# Substitutions in a minibinder against a DUF6941 protein

A phenylalanine on one strand of the target, a DUF6941 family protein from Priestia, meets another phenylalanine from the starting minibinder. Nothing here is measured in a lab: structures and outcomes alike are computed.

Target: MAKISSIIVSEDTFNNENEMIIKNPYTIITPYAVPGNFSFVLTFSMIELQPGTSYSLEINIQNPHGENIREPGIIDFDYQPSPEEKTRSRDSASLSLNFKNVVFKEEGLHTFYVELKGHNRKELEIPVFSLVQ

Starting binder: MRVRRRFRIVIDPDSDGPAEIEDLDTGEVREVEFIEEDGDEWAEFVIDVDDDDVDSVEVVIEVPGPDGENDEYNLTFGPPRRLVLRVRRPRRRR

Predicted structure:
């Protein structure tokens, strides 16, 4: 069954030839002030994708009260493999989402999530605190 | 030899025009109209690949936001013959 296998929030994620490189995974997000903005990269992977099956992703961030801080990102996709790939019908994908200037209105524990609808959801909790107290 | 096909999609929630997809290898740009479904607007992008030398398809979806927010979805798939992406246009947060 298709599923989301991992989720990471970091300063940067990029591909170097055949390598994905994740720079500075965050254990805390520290905008200069709160309310304030912060940029980061959300990286996740999906495994055991079946060709010809439609999938729906939902991505967002929840504040300490469980409320979404922005409109969810929603992407539906399906794909057909080349005709030559008939016997190995399970694929994987890695996605990175660059979020620039996301506004955090509150301090405290936030939840970053990716949901593959009908399959599973991965969450990552990261505290948010201002640099300036 | 590894060949990647690269595409760029722009979904602007503040524009009343169509979405756009650019083939970054050829420079061709195509407009895609939004379709309303259940109160949401969707743009559907079909990417066909019929070159046997292609080993991946990369798609960058840019979604500008208010006040300098910008989301960039970087998707990489193995070598599909056909990829269908449906992207919901975000609504303004109120």
């Amino acid at each position: 069954m298709a599923k989301i296998s991992s989720i990471i929030v970091s300063e940067d994620t990029f591909n170097n030839e055949n390598e994905m490189i994740i720079k500075n995974p965050y254990t805390i997000i520290t905008p200069y002030a709160v309310p304030g903005n912060f940029s980061f990269v959300l990286t996740f992977s999906m495994i055991e994708l079946q060709p010809g099956t439609s999938y729906s992703l939902e991505i967002n961030i929840q504040n300490p009260h469980g409320e979404n801080i922005r409109e969810p990102g929603i992407i539906d996709f399906d794909y057909q493999p080349s005709p030559e790939e008939k016997t190995r019908s399970r694929d994987s994908a890695s996605l990175s989402l660059n979020f620039k200037n996301v506004v955090f209105k509150e301090e405290g524990l936030h939840t970053f999530y990716v949901e593959l609808k009908g399959h599973n959801r991965k969450e990552l909790e990261i505290p948010v605190f201002s640099l300036v107290q | 030899m590894r060949v990647r096909r690269r595409f760029r999609i722009v979904i602007d929630p503040d524009s009343d025009g169509p979405a756009e997809i650019e083939d970054l290898d050829t420079g061709e740009v195509r407009e895609v109209e939004f379709i309303e479904e259940d109160g949401d607007e969707w743009a559907e992008f079909v990417i066909d690949v019929d070159d046997d030398d292609v080993d991946s398809v990369e798609v960058v979806i840019e979604v500008p936001g208010p006040d300098g927010e910008n989301d960039e979805y970087n998707l990489t798939f193995g070598p599909p013959r056909r990829l269908v992406l449906r992207v919901r246009r975000p609504r303004r947060r109120r």

In the starting model, binder strand 7 pairs with the target around Ser96 to Lys100, and binder strand 8 pairs with target Ile74 to Gln80. Each mutant is compared with the reference, the best design so far. Residues belong to the binder unless marked as the target's.

## p.Glu72His, p.Phe77Tyr, p.Arg91His, p.Arg93Asp

Problem: Do these substitutions improve predicted binding?

Solution: No, it falls sharply, and no reliable complex emerges. In the reference, strand 7 residue Glu72 hydrogen-bonds to target Asn98, and Phe77 rests against target Phe77. Both arginines occupy a peripheral loop. Burying tyrosine's hydroxyl could be costly, but no single cause is isolated.

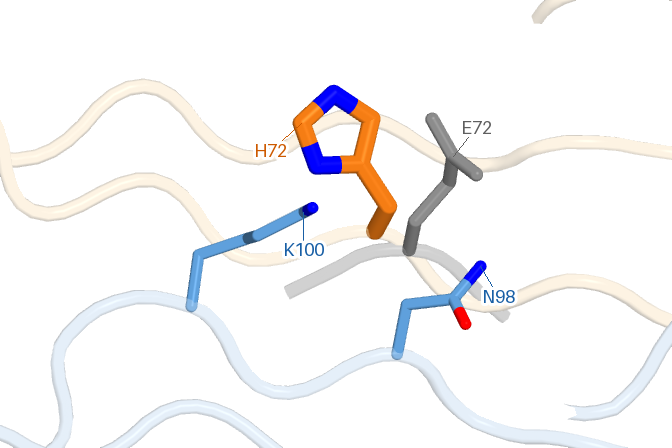
Binder p.Glu72His near target Asn98 and Lys100, with the old side chain gray, the new one orange and target residues blue. Throughout, dashed lines are the polar contacts of just the one model drawn; only those that persist from model to model count as bonds in the text.

## p.Pro13Ala, p.Glu69Gln, p.Leu75Met, p.Leu85Ile

Problem: Is this mutant a predicted improvement on the reference?

Solution: No, a step backward. On strand 7, Met75 keeps leucine's contact with target Leu95 and adds target Ile75. On strand 8, Ile85 only grazes target Phe77, where leucine packs, so branching near the backbone may fit poorly. Loop positions 13 and 69 make no lasting contact in the mutant.

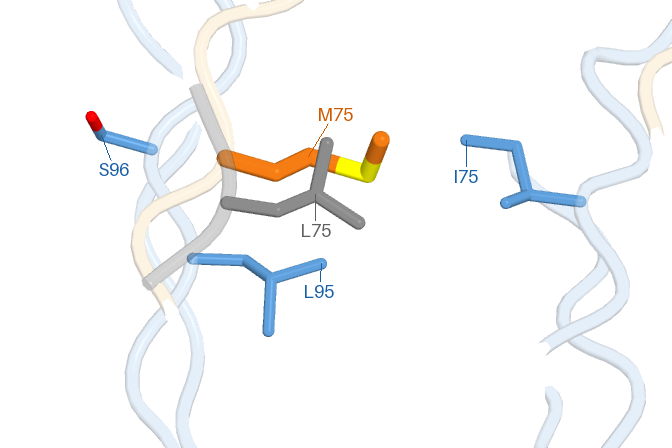
Binder p.Leu75Met beside target Ile75, Leu95 and Ser96.

## p.Glu69Gln, p.Asn70Asp, p.Tyr73Arg, p.Thr76Ile

Problem: Do these substitutions leave predicted binding intact?

Solution: No, they impair it severely, leaving no dependable pose. In the reference, Asn70 pairs with target Lys100, Tyr73 lies against target Ile75 and Leu97, and Glu69 and Thr76 only brush the target. Arginine plausibly suits that greasy patch poorly, though it is one change among four.

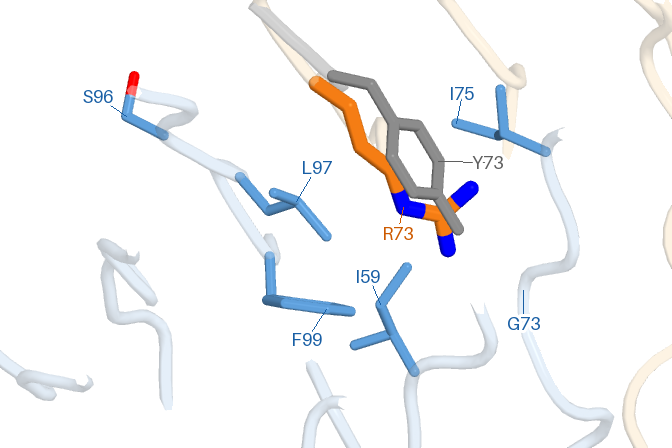
Binder p.Tyr73Arg, laid onto the earlier design's pose, near target Ile75, Leu97 and Phe99.

## p.Leu75Met

Problem: Is p.Leu75Met expected to tighten binding?

Solution: No, predicted binding stays about the same. Methionine again touches target Leu95 and Ile75, and either flexible methionine or branched leucine seems to satisfy this hydrophobic spot. The earlier setback involving Met75 therefore probably comes from its companions. The starting design remains the reference.

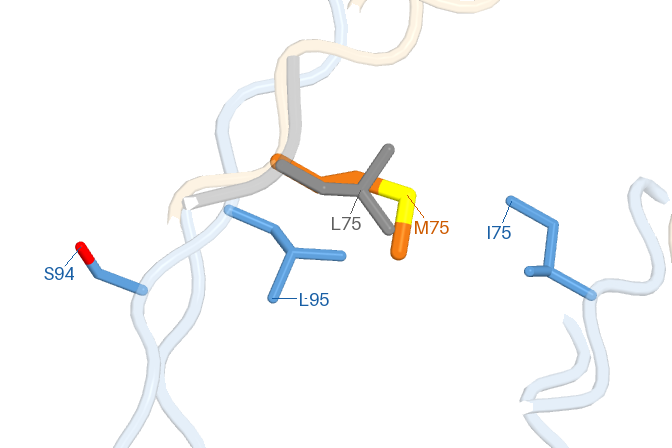
Binder p.Leu75Met beside target Ile75, Ser94 and Leu95.

## p.Glu72His, p.Leu85Glu, p.Arg91Asn, p.Arg93Leu

Problem: Is this mutant predicted to surpass the reference?

Solution: No, it falls far behind, with no trustworthy placement. Glu85 puts a charge where leucine meets target Phe77, His72 replaces a hydrogen-bonding partner of target Asn98, and two loop arginines go. Both mutants carrying His72 fare badly, but each also alters a residue facing target Phe77.

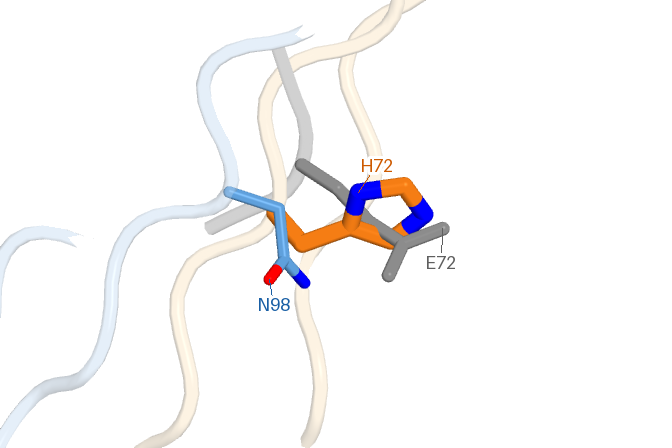
Binder p.Glu72His beside target Asn98.

## p.Asn74Ala, p.Val84Arg, p.Arg86Val, p.Val87Ala

Problem: Does predicted binding survive these substitutions?

Solution: No, it is badly impaired, and the model finds no convincing arrangement. In the reference, Asn74 pairs with target Ser96, while Val84 and Arg86 pair with and lean on target Asp78 and Asp76. Val87 skims target Ile74. Disturbing both pairing strands at once may be too much.

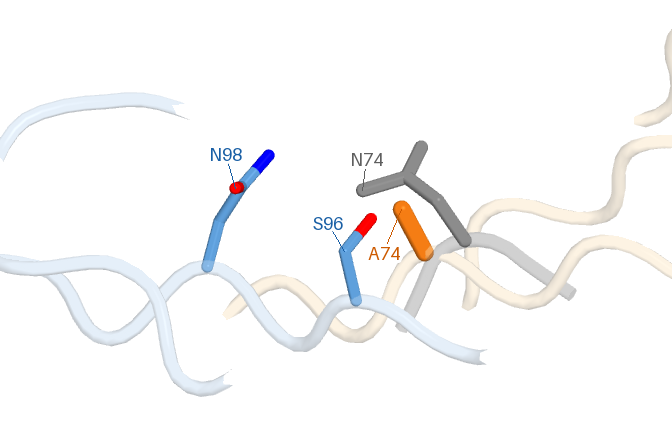
Binder p.Asn74Ala near target Ser96 and Asn98.

## p.Arg2Pro, p.Glu69Gly, p.Thr76Phe, p.Arg82Leu

Problem: Do these substitutions strengthen predicted binding?

Solution: No, it becomes much weaker. Leu82 keeps arginine's contacts with target Gln80, Phe76 reaches target Asn15, and Pro2 trades a hydrogen bond to target Asn18 for packing. Around Gly69, however, backbone bonds to target Lys100 and Asn101 disappear, as does packing on target Phe99. Glycine's flexibility may loosen the start of strand 7.

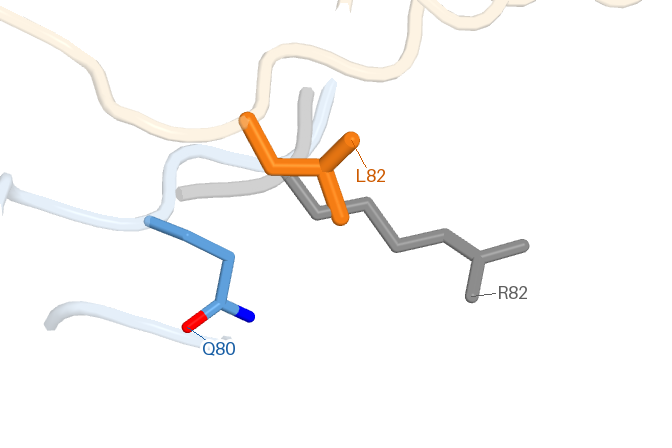
Binder p.Arg82Leu beside target Gln80.

## p.Asn74Glu

Problem: Is p.Asn74Glu a predicted advance on the reference?

Solution: No, the two are roughly equal. Glutamate loses asparagine's extra hydrogen bond to the backbone of target Ser96 but preserves the backbone-to-backbone pairing. That pairing appears to matter more than the side chain at this strand 7 position.

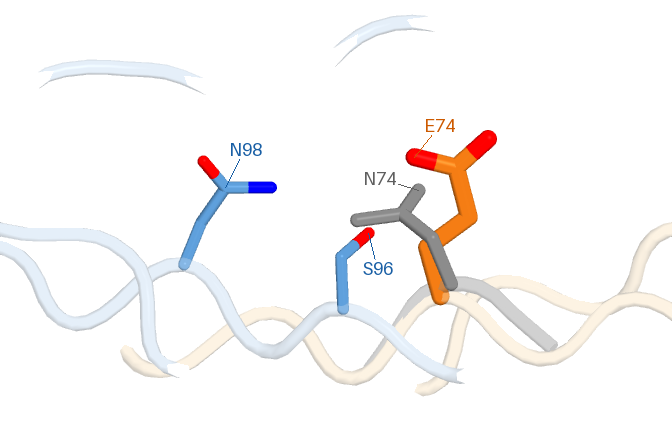
Binder p.Asn74Glu near target Ser96 and Asn98.

## p.Pro79His

Problem: Does p.Pro79His leave predicted binding intact?

Solution: Yes, essentially untouched. In the loop between strands 7 and 8, histidine packs against target Glu85, which proline only grazes, and forms a backbone bond with target Ser82. Arg2 loses its bond to target Asn18. The added contacts bring no net benefit, and the substitution is not kept.

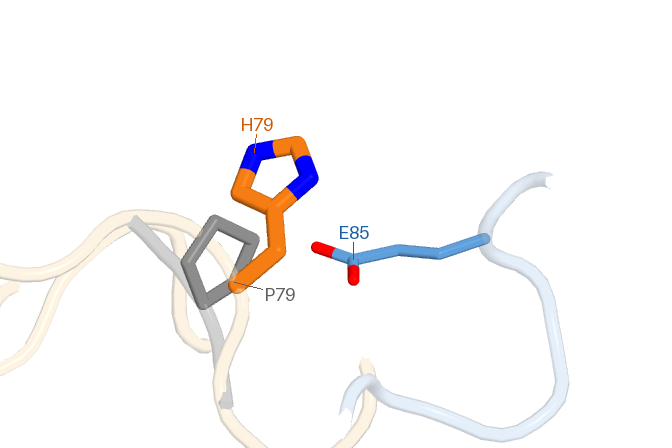
Binder p.Pro79His beside target Glu85.

## p.Leu85Asn

Problem: Does p.Leu85Asn raise predicted affinity?

Solution: No, it drops steeply. Leucine packs against target Phe77, whereas asparagine makes only glancing contact with it and target Asp76. The two side chains are similar in size, so polarity is the likely problem. Together with the Ile85 and Glu85 mutants, this suggests a need for both leucine's greasiness and its shape.

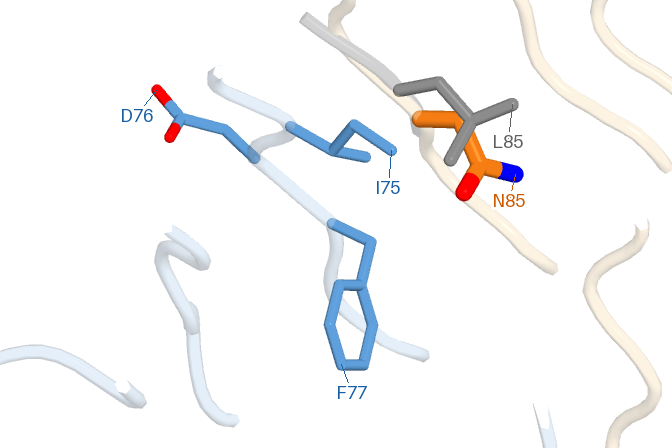
Binder p.Leu85Asn near target Ile75, Asp76 and Phe77.

## p.Pro79Met, p.Pro80Glu, p.Arg81Trp, p.Arg92Lys

Problem: Is this mutant predicted to improve on the reference?

Solution: No, it is a large step backward. Met79 takes up contact with target Tyr79 as Glu80 loses it, and Lys92 stays clear. Trp81 spreads over target Pro51, Pro81, Pro83 and Thr87 but lacks arginine's backbone pairing with target Gln80. Pairing with target Lys100 also vanishes, suggesting that the new packing comes at the expense of strand alignment.

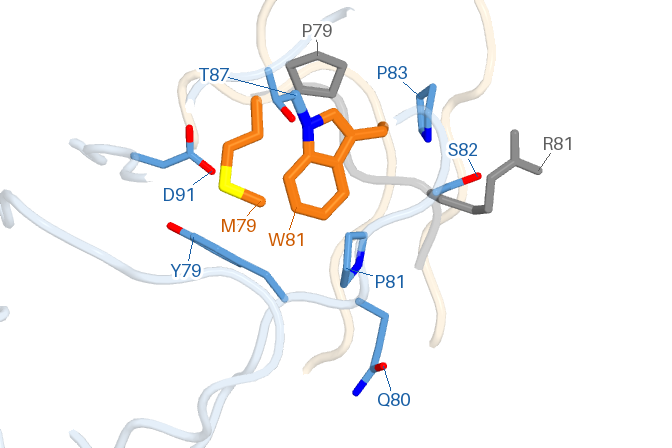
Binder p.Arg81Trp and p.Pro79Met near target Tyr79, Gln80, Pro81, Pro83 and Thr87.

## p.Glu69Gln, p.Asn70Asp, p.Thr76Ile, p.Gly78Pro

Problem: Does predicted binding hold up under these substitutions?

Solution: Yes, and it improves, making this mutant the reference. Gln69 settles against target Asn101, and Asp70 keeps the backbone pairing with target Lys100. Ile76 touches target Asn15 and extends the pairing to target Ser94. Pro78 packs against target Tyr79 and Asp91, where glycine has no lasting contact, and may stiffen the loop.

No substitution earns sole credit. Three also occur in the Arg73 mutant, which casts suspicion on losing Tyr73, although that mutant also lacks Pro78.

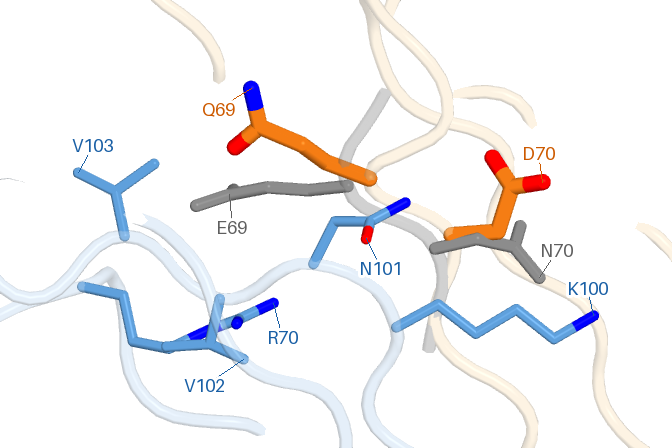
Binder p.Asn70Asp and p.Glu69Gln near target Arg70, Lys100 and Asn101.

## p.Arg86Glu

Problem: Is p.Arg86Glu expected to make the binder hold more tightly?

Solution: No, it is predicted to bind worse. The strand 8 backbone still pairs with target Asp76, but glutamate brings a negative charge next to that aspartate, and repulsion probably contributes. Arg88 also loses its backbone bond to target Ile74, and Asp71 its contact with target Phe99.

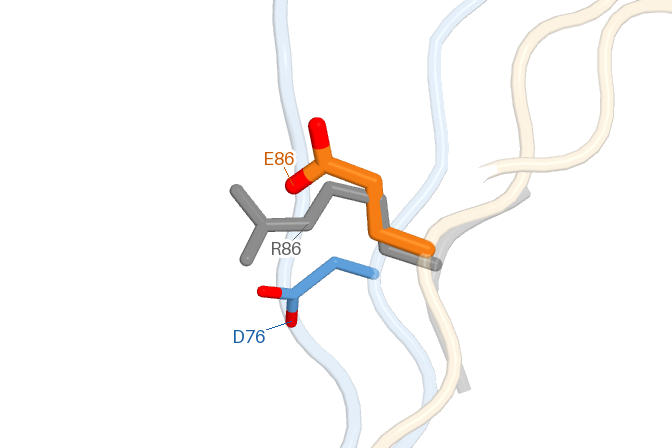
Binder p.Arg86Glu beside target Asp76.

## p.Pro80Ala

Problem: Is p.Pro80Ala a predicted improvement on the reference?

Solution: Yes, an improvement, and it is carried forward. Alanine touches target Tyr79 as proline does, while Leu83 loses contact with that ring. The contacts do not explain the gain. Perhaps a loop holding prolines at 78 and 79 settles more easily without a third.

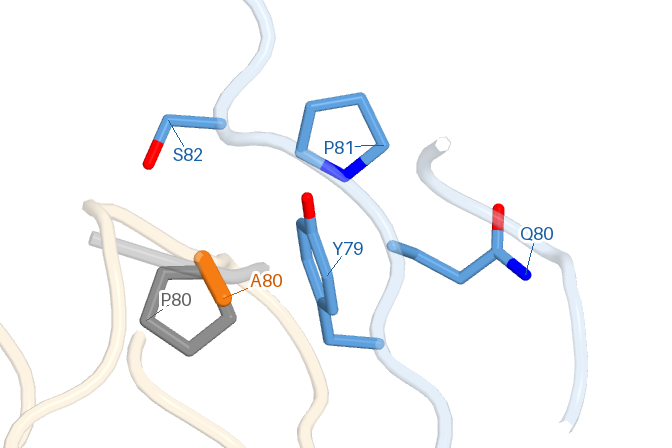
Binder p.Pro80Ala near target Tyr79, Gln80, Pro81 and Ser82.

## p.Arg86His

Problem: Does p.Arg86His leave predicted binding intact?

Solution: No, it impairs it. Backbone pairing with target Asp76 persists, and Leu85 even regains packing against target Phe77, so the contacts give no clear cause. Histidine is mostly neutral, and since glutamate also does worse here, arginine's positive charge near the aspartate is a plausible advantage.

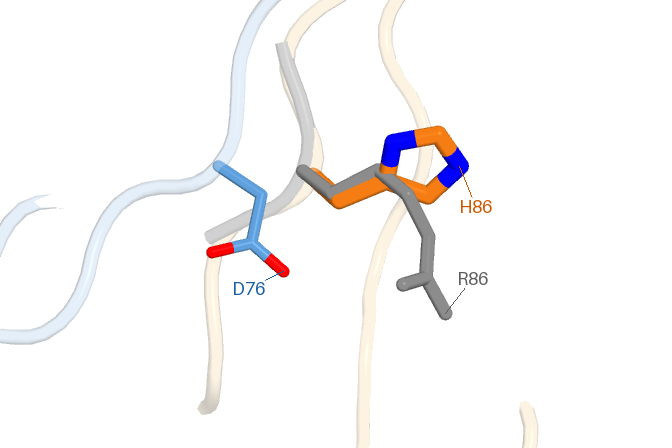
Binder p.Arg86His beside target Asp76.

## p.Asp70Ser, p.Asp71Leu, p.Ala80Pro, p.Arg81Val

Problem: Do these substitutions increase predicted affinity?

Solution: No, it goes down. Leu71 keeps contact with target Phe99 and adds target Leu97, but gives up aspartate's salt bridge with target Arg70. Ser70 and Val81 preserve their backbone pairing, with Val81 shifting from target Pro83 to target Pro81 and Ser82. Pro80 still touches target Tyr79 but reverses a favorable substitution, so the lost salt bridge cannot be singled out.

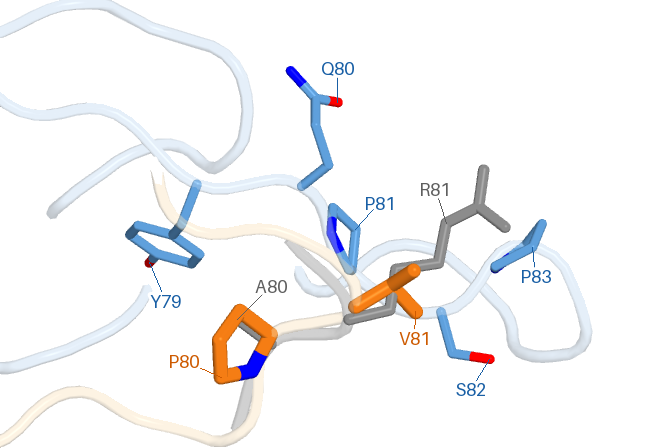
Binder p.Arg81Val and p.Ala80Pro near target Tyr79, Gln80, Pro81, Ser82 and Pro83.

## What the target wants from a binder

The best design carries p.Glu69Gln, p.Asn70Asp, p.Thr76Ile, p.Gly78Pro and p.Pro80Ala. Its interface is modelled with confidence, and it is predicted to bind far better than the starting design.

Final binder: MRVRRRFRIVIDPDSDGPAEIEDLDTGEVREVEFIEEDGDEWAEFVIDVDDDDVDSVEVVIEVPGPDGQDDEYNLIFPPARRLVLRVRRPRRRR

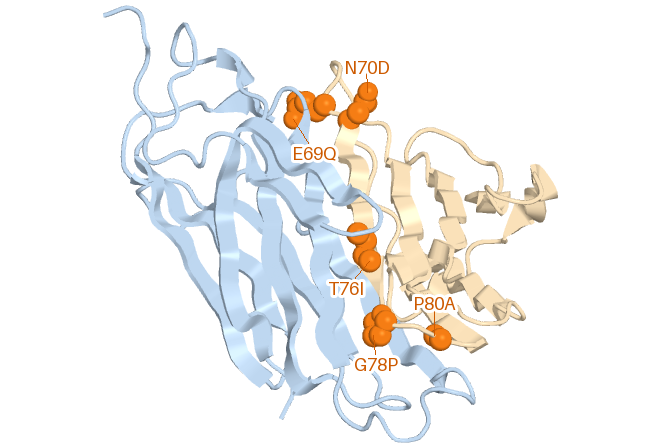
The whole final complex, with the target pale blue, the binder pale orange and side chains that differ from the start as orange spheres.

The predictions favor a binder that pairs with two target strands: positions 70 to 76 along target Lys100 to Ser94, and positions 81 to 88 along target Gln80 to Ile74. Between them, the favored side chains are hydrophobic or aromatic: Tyr73 against target Ile75 and Leu97, leucine or methionine at 75 against target Leu95, and Phe77 against target Phe77. Leu85 is also favored, although its contact with that ring comes and goes between models.

Charges are best kept complementary, with Arg86 near target Asp76, Asp71 opposite target Arg70, and Arg88 opposite target Glu71. Only Arg86 is tested alone. Near target Tyr79, the preferred loop has Ala80 and Pro78, the latter introduced together with Gln69, Asp70 and Ile76. Glutamate at 74 and histidine at 79 are tolerated.

The predictions argue against a polar residue at 85, glutamate or histidine at 86, and added bulk or flexibility that comes with a loss of backbone pairing.